Target, a putative peptidase M15 (possibly one domain of it): MTYFSDDELRCQCGCGELKFDDGVRAKLDELREQMGKPLPVTSGYRCPDHPIESRKESGPGAHSTGLAVDIGVQGKDAHRLVALAILSDCPRIGINQKGGARFIHLDWDYTRPGPTIWSY

Binder, the nanobody that served as the first parent sequence: DVQLVESGGGLVQAGGSLGLSCAASGTLKDDSDMGWYRQAPGKQREMVATSDSRGNPIYADSAKGRFTISRDNAKNTVYLQMNSLKPEDTAVYYCNYFYLTEDDHPIQYWGQGTQVTVSS

## The site

All binding predictions and structures in these notes came from computation, and none was measured. Residues were numbered sequentially along each chain, not by an antibody scheme.

The target's site combined several surfaces. One was positively charged, with Arg55 on a helix and Lys56 just after it in a loop that continued through Glu57 and Ser58. Beside it lay a nonpolar patch, Pro51 and Ile52. Further along were the aromatic residues Phe103, Trp118 and Tyr120, with Asn96 nearby. A loop from Arg10 to Gly14 formed another edge.

In the starting model, the binder's Asp31 and Asp33, both in CDR1, formed salt bridges with the target's Arg55. Thr50 in CDR2 touched Pro51. CDR3 supplied much of the rest: Phe98 lay against Pro51, Ile52 and Arg55, Leu100 covered Arg55 and Lys56, and Asp104 hydrogen-bonded to Ser58 and to the backbone of Glu57 and Ser58. Framework residues Gln44 and Met47 held the Arg10 to Gly14 edge.

Each candidate below was compared with the parent sequence, meaning the best design up to that point.

## Candidate 1: H105L and I107L

Both mutations sat in CDR3. The candidate scored far below the parent sequence, which was kept. Before the change, His105 touched the target's Trp118 and Tyr120, and Ile107 touched Tyr120. Afterward the model could not place the binder reliably, so the leucines' contacts could not be read. Leucine is nonpolar and should tolerate aromatic neighbors, so the contacts do not explain the fall.

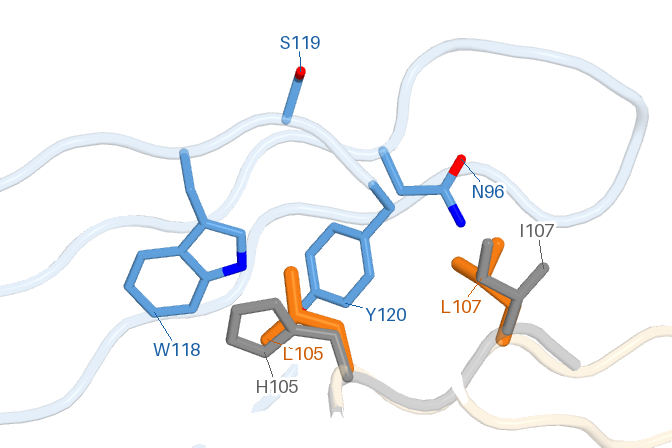
Close-up of H105L and I107L, with old side chains in gray, new ones in orange and the target's Asn96, Trp118, Ser119 and Tyr120 in blue, the variant laid onto the parent's pose. Each close-up shows one of several predicted models, with close polar atoms joined by dashes; the description keeps to bonds found in a majority of the models.

## Candidate 2: D103G, H105L and I107L

This candidate repeated the two leucines and added D103G, also in CDR3. By the model, it was more likely to bind than the parent sequence, and all three mutations were carried forward. Leu105 kept the contacts with Trp118 and Tyr120, while Leu107 reached Asn96 and Phe103 as well as Tyr120. The binder's Asp1 also gained contacts with Gly99 and Gly100.

Comparison with candidate 1 isolates D103G: with both leucines present, glycine made the difference. Neither Asp103 nor Gly103 steadily touched the target, so the benefit was probably indirect, perhaps through glycine's greater flexibility.

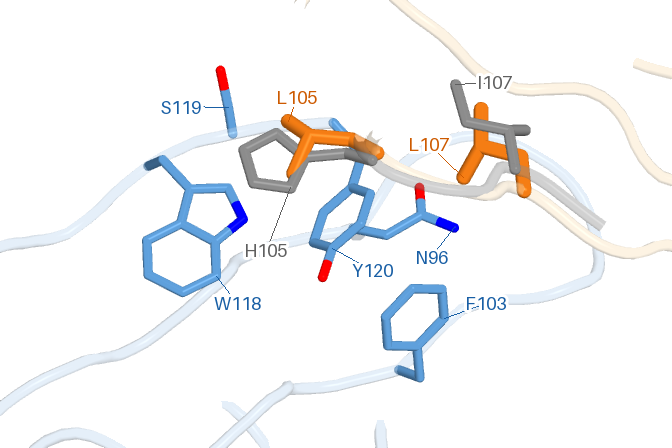
Close-up of D103G's companion mutations H105L and I107L, with the target's Asn96, Phe103, Trp118, Ser119 and Tyr120.

## Candidate 3: D52N, F98L and P106T

Here one CDR2 mutation, D52N, joined two in CDR3. The result was far below the parent sequence, which stayed in place. Asp52 had only grazed the target's Arg55, but Phe98 had covered Pro51, Ile52 and Arg55, and Pro106 had touched Ile52. No dependable placement came out for the variant. Loss of the broad aromatic ring at position 98 may have contributed, though the three mutations were not separated.

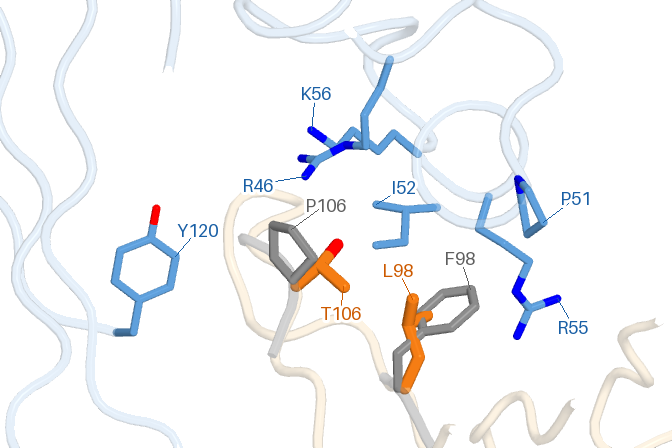
Close-up of F98L and P106T, laid onto the parent's pose, with the target's Arg46, Pro51, Ile52, Arg55, Lys56 and Tyr120.

## Candidate 4: L100A, D104N and Y109K

All three mutations were in CDR3. By the model, this candidate was far less likely to bind, and the parent sequence was unchanged. Leu100 had lain over Arg55 and Lys56, Asp104 had touched Lys56 and hydrogen-bonded around Glu57 and Ser58, and Tyr109 had rested on Ala101. The variant's pose was too uncertain to show what replaced them. One plausible factor is that asparagine lacks the negative charge that suited Asp104 to a place beside Lys56.

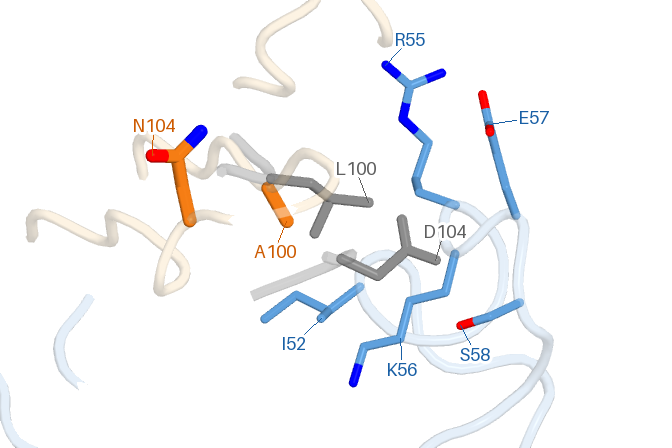
Close-up of L100A and D104N, laid onto the parent's pose, with the target's Ile52, Arg55, Lys56, Glu57 and Ser58.

## Candidate 5: T50F, L100D and L105I

T50F altered CDR2, and the other two mutations altered CDR3. Again the score was far below that of the parent sequence, and nothing was carried forward. Thr50 had touched Pro51, Leu100 had covered Arg55 and Lys56, and Leu105 had met Trp118 and Tyr120. The model gave no trustworthy pose for the replacements. Aspartate at position 100 might look attractive beside two positive residues, but it gives up leucine's nonpolar surface, which may have mattered more.

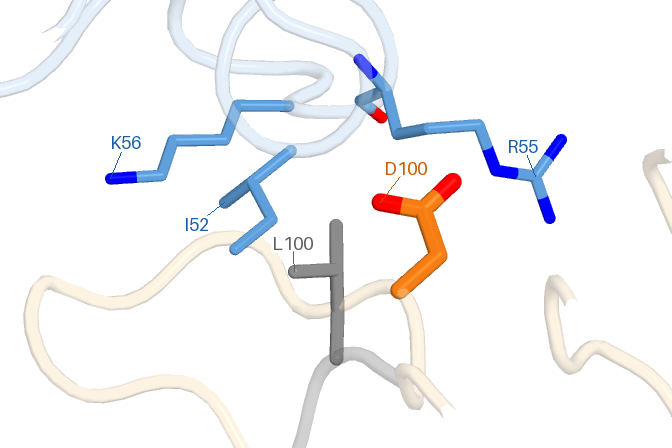
Close-up of L100D, laid onto the parent's pose, with the target's Ile52, Arg55 and Lys56.

## Candidate 6: D33S and D104Y

One mutation fell in CDR1 and one in CDR3. The candidate scored far below the parent sequence, so both aspartates were retained. Asp33 had formed a salt bridge with the target's Arg55, while Asp104 had sat against Lys56 and hydrogen-bonded to Ser58 and the neighboring backbone. How the variant would sit was left unresolved. Both mutations removed a negative charge from beside a positive target residue, a likely reason for the drop, though their shares are unknown.

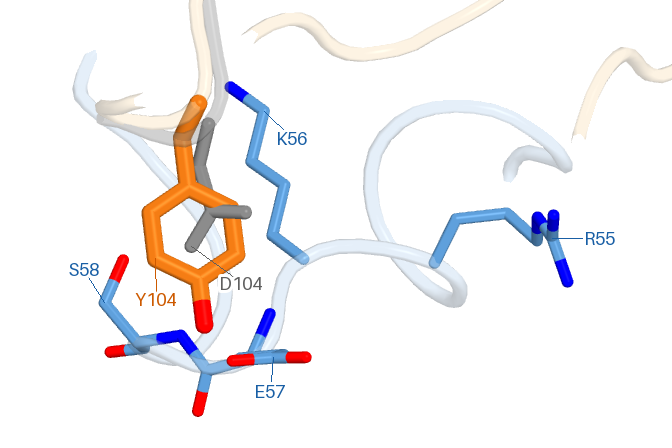
Close-up of D104Y, laid onto the parent's pose, with the target's Arg55, Lys56, Glu57 and Ser58.

## Candidate 7: L100G and D104G

Two CDR3 side chains were cut back to glycine. Predicted binding became far less likely, and the parent sequence stood. Leu100 had supplied nonpolar cover over Arg55 and Lys56, and Asp104 had supplied charge and hydrogen bonds at Lys56, Glu57 and Ser58. Glycine can offer neither through a side chain, which probably hurt. The model found no firm placement, and the paired change cannot rank the two losses.

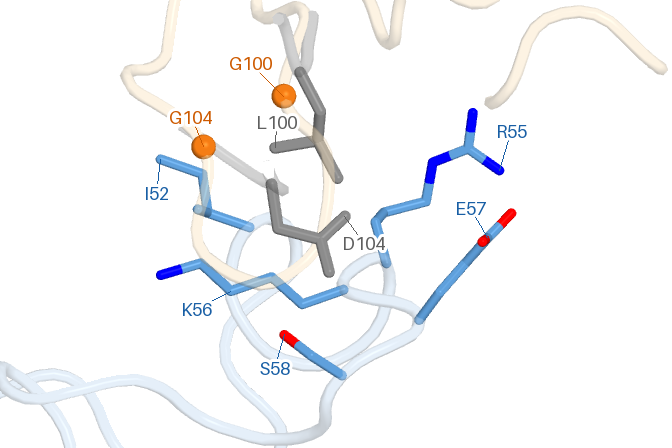
Close-up of L100G and D104G, laid onto the parent's pose, with the target's Ile52, Arg55, Lys56, Glu57 and Ser58.

## Candidate 8: F98I, L100S and L105V

Three CDR3 contact residues changed together. The outcome was far below the parent sequence, which remained the reference. Phe98 had lain on Pro51, Ile52 and Arg55, Leu100 on Arg55 and Lys56, and Leu105 on Trp118 and Tyr120. The variant's interface could not be read with confidence. Each replacement was smaller than the residue it displaced, so lost nonpolar contact is a reasonable inference, without showing which position mattered most.

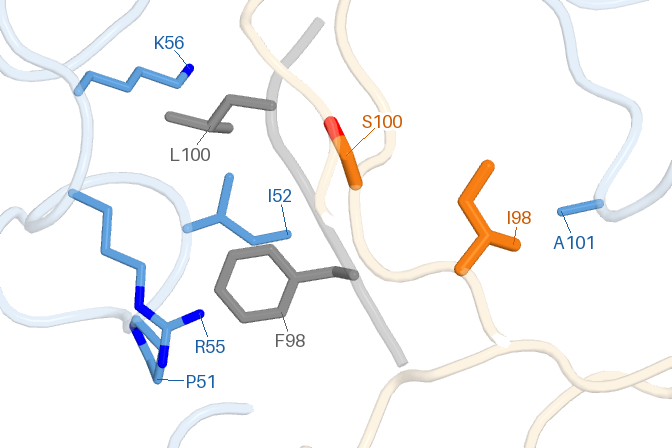
Close-up of F98I, L100S and their surroundings, with the target's Pro51, Ile52, Arg55, Lys56 and Ala101.

## Candidate 9: T50S and L100P

T50S was in CDR2 and L100P in CDR3. This candidate was far less likely to bind, by the model, and neither mutation was kept. Thr50 had touched Pro51, and Leu100 had covered Arg55 and Lys56. The predicted pose was again unreliable. Serine is a modest change from threonine, whereas proline restricts the backbone, so L100P is the stronger suspect, though it was not tested alone.

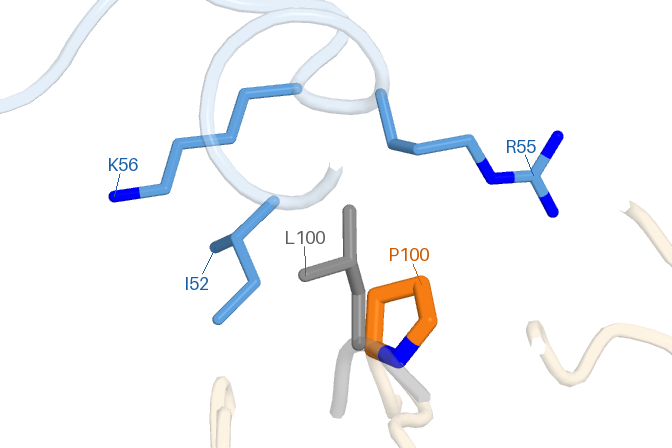
Close-up of L100P, laid onto the parent's pose, with the target's Ile52, Arg55 and Lys56.

## Candidate 10: K29S, I58R and L107I

The mutations fell in CDR1, CDR2 and CDR3 respectively. The candidate scored below the parent sequence, which was retained. Position 29 had no steady target contact before or after. Arg58, replacing a residue that had none, hydrogen-bonded to Ser54 and to the backbone of Asp49. In contrast, Ile107 kept Tyr120 but lost Asn96 and Phe103, and the binder's Tyr37 lost its contact with Gln12. Those losses may have outweighed the gain at position 58.

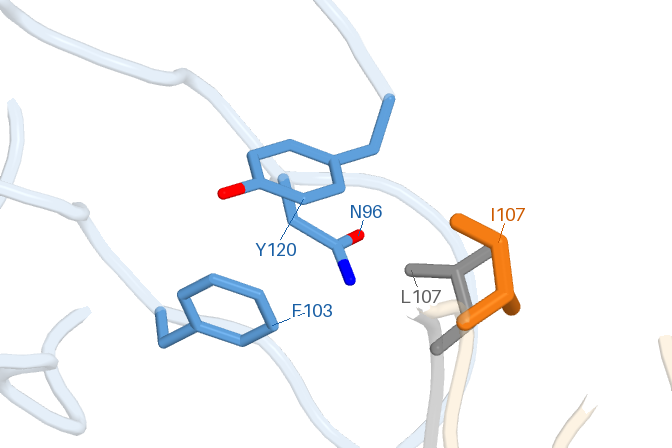
Close-up of L107I, with the target's Asn96, Phe103 and Tyr120.

## Candidate 11: I58R and P106A

I58R appeared again, now with P106A in CDR3. This time the score was above that of the parent sequence, and both mutations were carried forward. Arg58 hydrogen-bonded to the backbone of Asp49 and touched Pro51, where Ile58 had made no steady contact. Ala106 preserved Pro106's contact with Ile52. Arginine's long, polar side chain probably helped by adding contact, but P106A was not isolated and may have contributed.

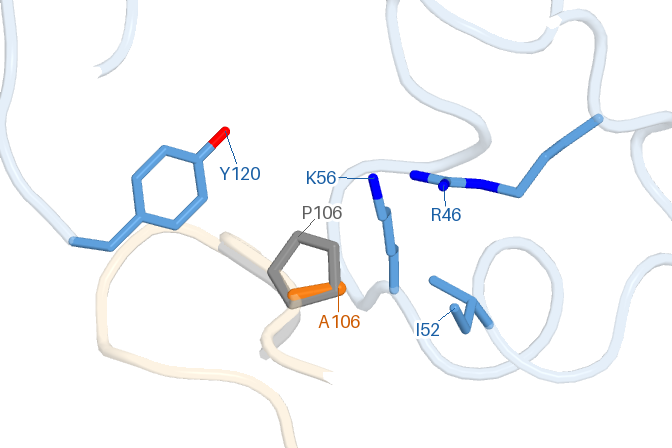
Close-up of P106A, with the target's Arg46, Ile52, Lys56 and Tyr120.

## Candidate 12: T50V and N56T

Both mutations were in CDR2. The model rated this candidate more likely to bind than the parent sequence, and the pair was carried forward. Val50 kept Thr50's contact with Pro51, while position 56 had no steady target contact before or after. Valine is close to threonine in size but less polar, which may suit proline better. Since the contacts hardly changed, that remains tentative, and N56T could have had an indirect effect.

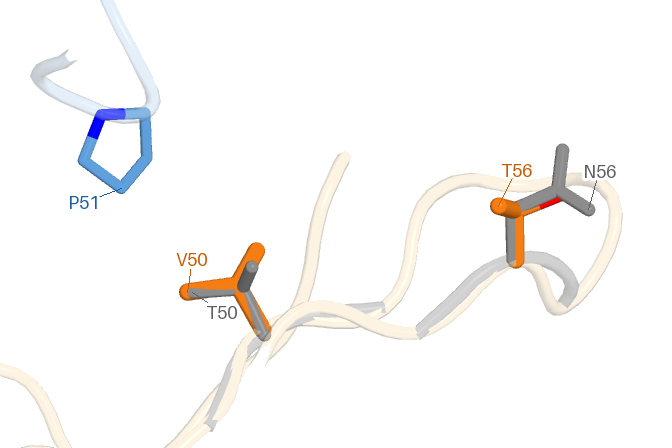
Close-up of T50V and N56T, with the target's Pro51.

## Candidate 13: D31T, R58S and L107V

One residue changed in each CDR. The score fell below that of the parent sequence, which was kept. Thr31 only grazed Arg55, where Asp31 had formed a salt bridge. Ser58 lost the contacts with Asp49 and Pro51, and Val107 kept Tyr120 but not Asn96 or Phe103. Gln108 gained a contact with Ile52. Losing the negative charge opposite Arg55 was probably one cost among several.

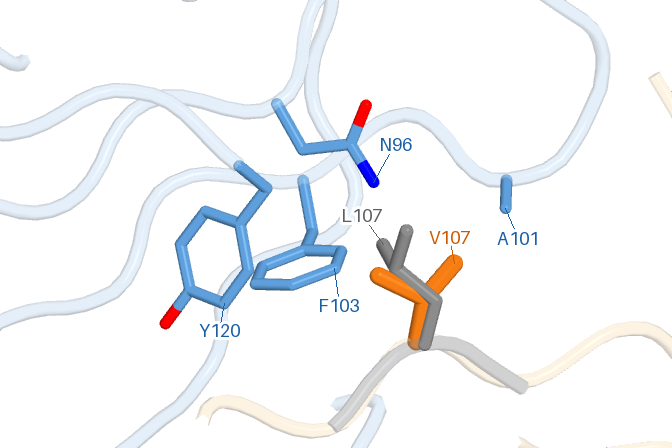
Close-up of L107V, with the target's Asn96, Ala101, Phe103 and Tyr120.

## Candidate 14: L105F and A106L

Two neighboring CDR3 residues became larger. The candidate scored far below the parent sequence, and neither mutation was adopted. Leu105 had touched Trp118 and Tyr120, and Ala106 had touched Ile52. No settled pose emerged for the variant. Both new side chains were nonpolar, so polarity is an unlikely culprit; added bulk may have been poorly tolerated, at one position or both.

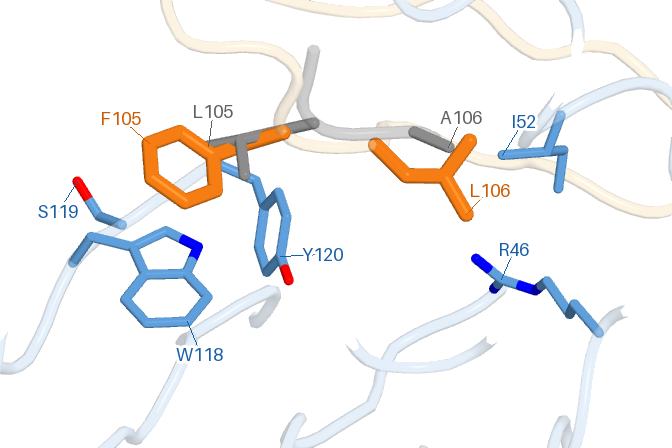
Close-up of L105F and A106L, with the target's Arg46, Ile52, Trp118, Ser119 and Tyr120.

## Candidate 15: K29S and L107I

This pair had appeared in candidate 10, there alongside I58R. Here it was far less likely to bind than the parent sequence, by the model, and was not kept. Position 29 still had no steady target contact. Ile107 held Tyr120 but again lost Asn96 and Phe103, while Gln108 gained Ile52. Isoleucine matches leucine in size and polarity but differs in branching, so shape may have mattered. K29S was never separated from it.

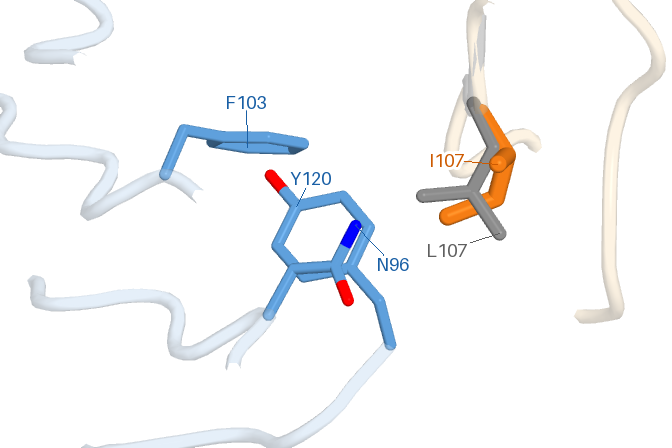
Close-up of L107I, with the target's Asn96, Phe103 and Tyr120.

## Candidate 16: D31S and L107F

D31S lay in CDR1 and L107F in CDR3. The score was far below the parent sequence's, so both original residues stayed. Ser31 merely brushed Arg55 in place of Asp31's salt bridge. Phe107 retained Tyr120 but lost Asn96 and Phe103, despite being larger than leucine. The missing charge at position 31 offers one likely reason, but the changes came together.

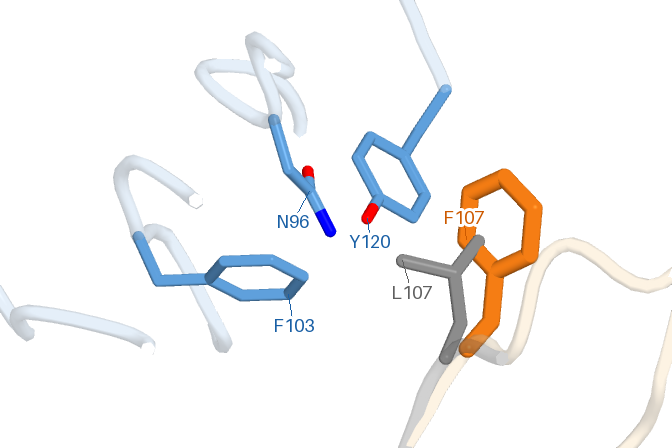
Close-up of L107F, with the target's Asn96, Phe103 and Tyr120.

## Candidate 17: R58H and L105P

This candidate changed one residue in CDR2 and one in CDR3. Predicted binding was far less likely than for the parent sequence, which was unchanged. Arg58 had hydrogen-bonded to the backbone of Asp49 and touched Pro51, while Leu105 had lain on Trp118 and Tyr120. The model did not commit to a pose. Histidine is shorter than arginine and may not have reached as well, but L105P could equally have been responsible.

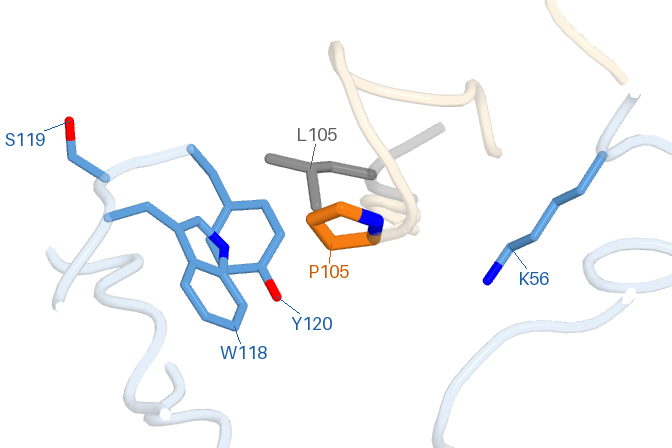
Close-up of L105P, with the target's Lys56, Trp118, Ser119 and Tyr120.

## Candidate 18: S32A and V50T

S32A was in CDR1, and V50T restored the earlier threonine in CDR2. The candidate scored far below the parent sequence, and neither mutation was kept. Thr50 still touched Pro51. Ser32's slight contact with Arg55 disappeared, Asp31 gained a backbone hydrogen bond to Arg55, and Gln44 lost its contact with Gln12. These small shifts do not explain so large a fall.

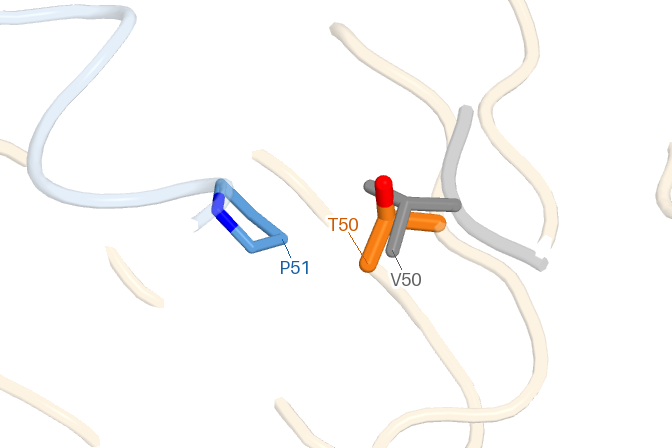
Close-up of V50T, with the target's Pro51.

## The final design

The best design overall was the parent sequence established by candidate 12. It carried T50V, N56T, I58R, D103G, H105L, P106A and I107L, and it scored far above the starting nanobody. The model was confident in its interface, but whether it really binds is unknown.

Final sequence: DVQLVESGGGLVQAGGSLGLSCAASGTLKDDSDMGWYRQAPGKQREMVAVSDSRGTPRYADSAKGRFTISRDNAKNTVYLQMNSLKPEDTAVYYCNYFYLTEGDLALQYWGQGTQVTVSS

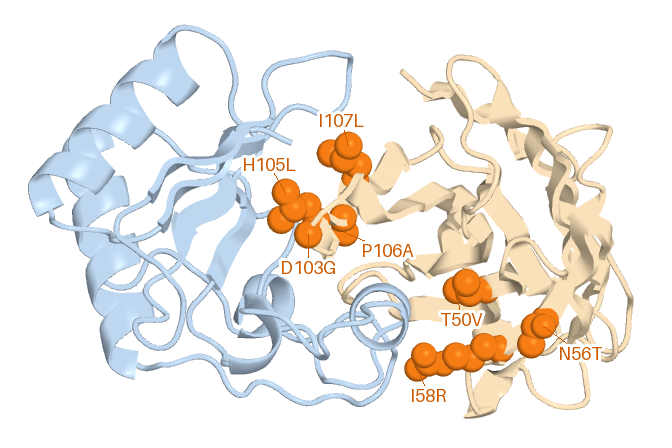
The whole final complex, with the target in pale blue, the binder in pale orange and the side chains that differ from the start shown as orange spheres.

## What this target wants from a binder

The predictions favored negative charge facing the target's Arg55 and Lys56. Asp31 and Asp33 served Arg55, and Asp104 served Lys56 while hydrogen-bonding around Glu57 and Ser58. Every candidate that replaced one of them scored lower, though always with other mutations present.

They also favored nonpolar side chains in CDR3. Phe98 suited Pro51, Ile52 and Arg55, and Leu100 suited Arg55 and Lys56; every candidate that replaced either fell far behind. Leu105 was the best residue found against Trp118 and Tyr120, with isoleucine, valine, phenylalanine and proline all appearing in losing combinations. Leu107 alone reached Asn96 and Phe103 as well as Tyr120. At position 106, small alanine was accepted, while threonine and leucine appeared only in candidates that fared far worse.

In CDR2, arginine at position 58 added contacts with Asp49 and Pro51 and was part of one gain, while valine at position 50 was part of another. Position 103 showed that a residue without steady target contact can still matter: glycine there made the two leucines workable.

The predictions therefore advise against removing the aspartates, trimming Phe98 or Leu100, or adding bulk at positions 105 and 106 together. Because most mutations were tested in combination, these are preferences to test one at a time, not settled rules.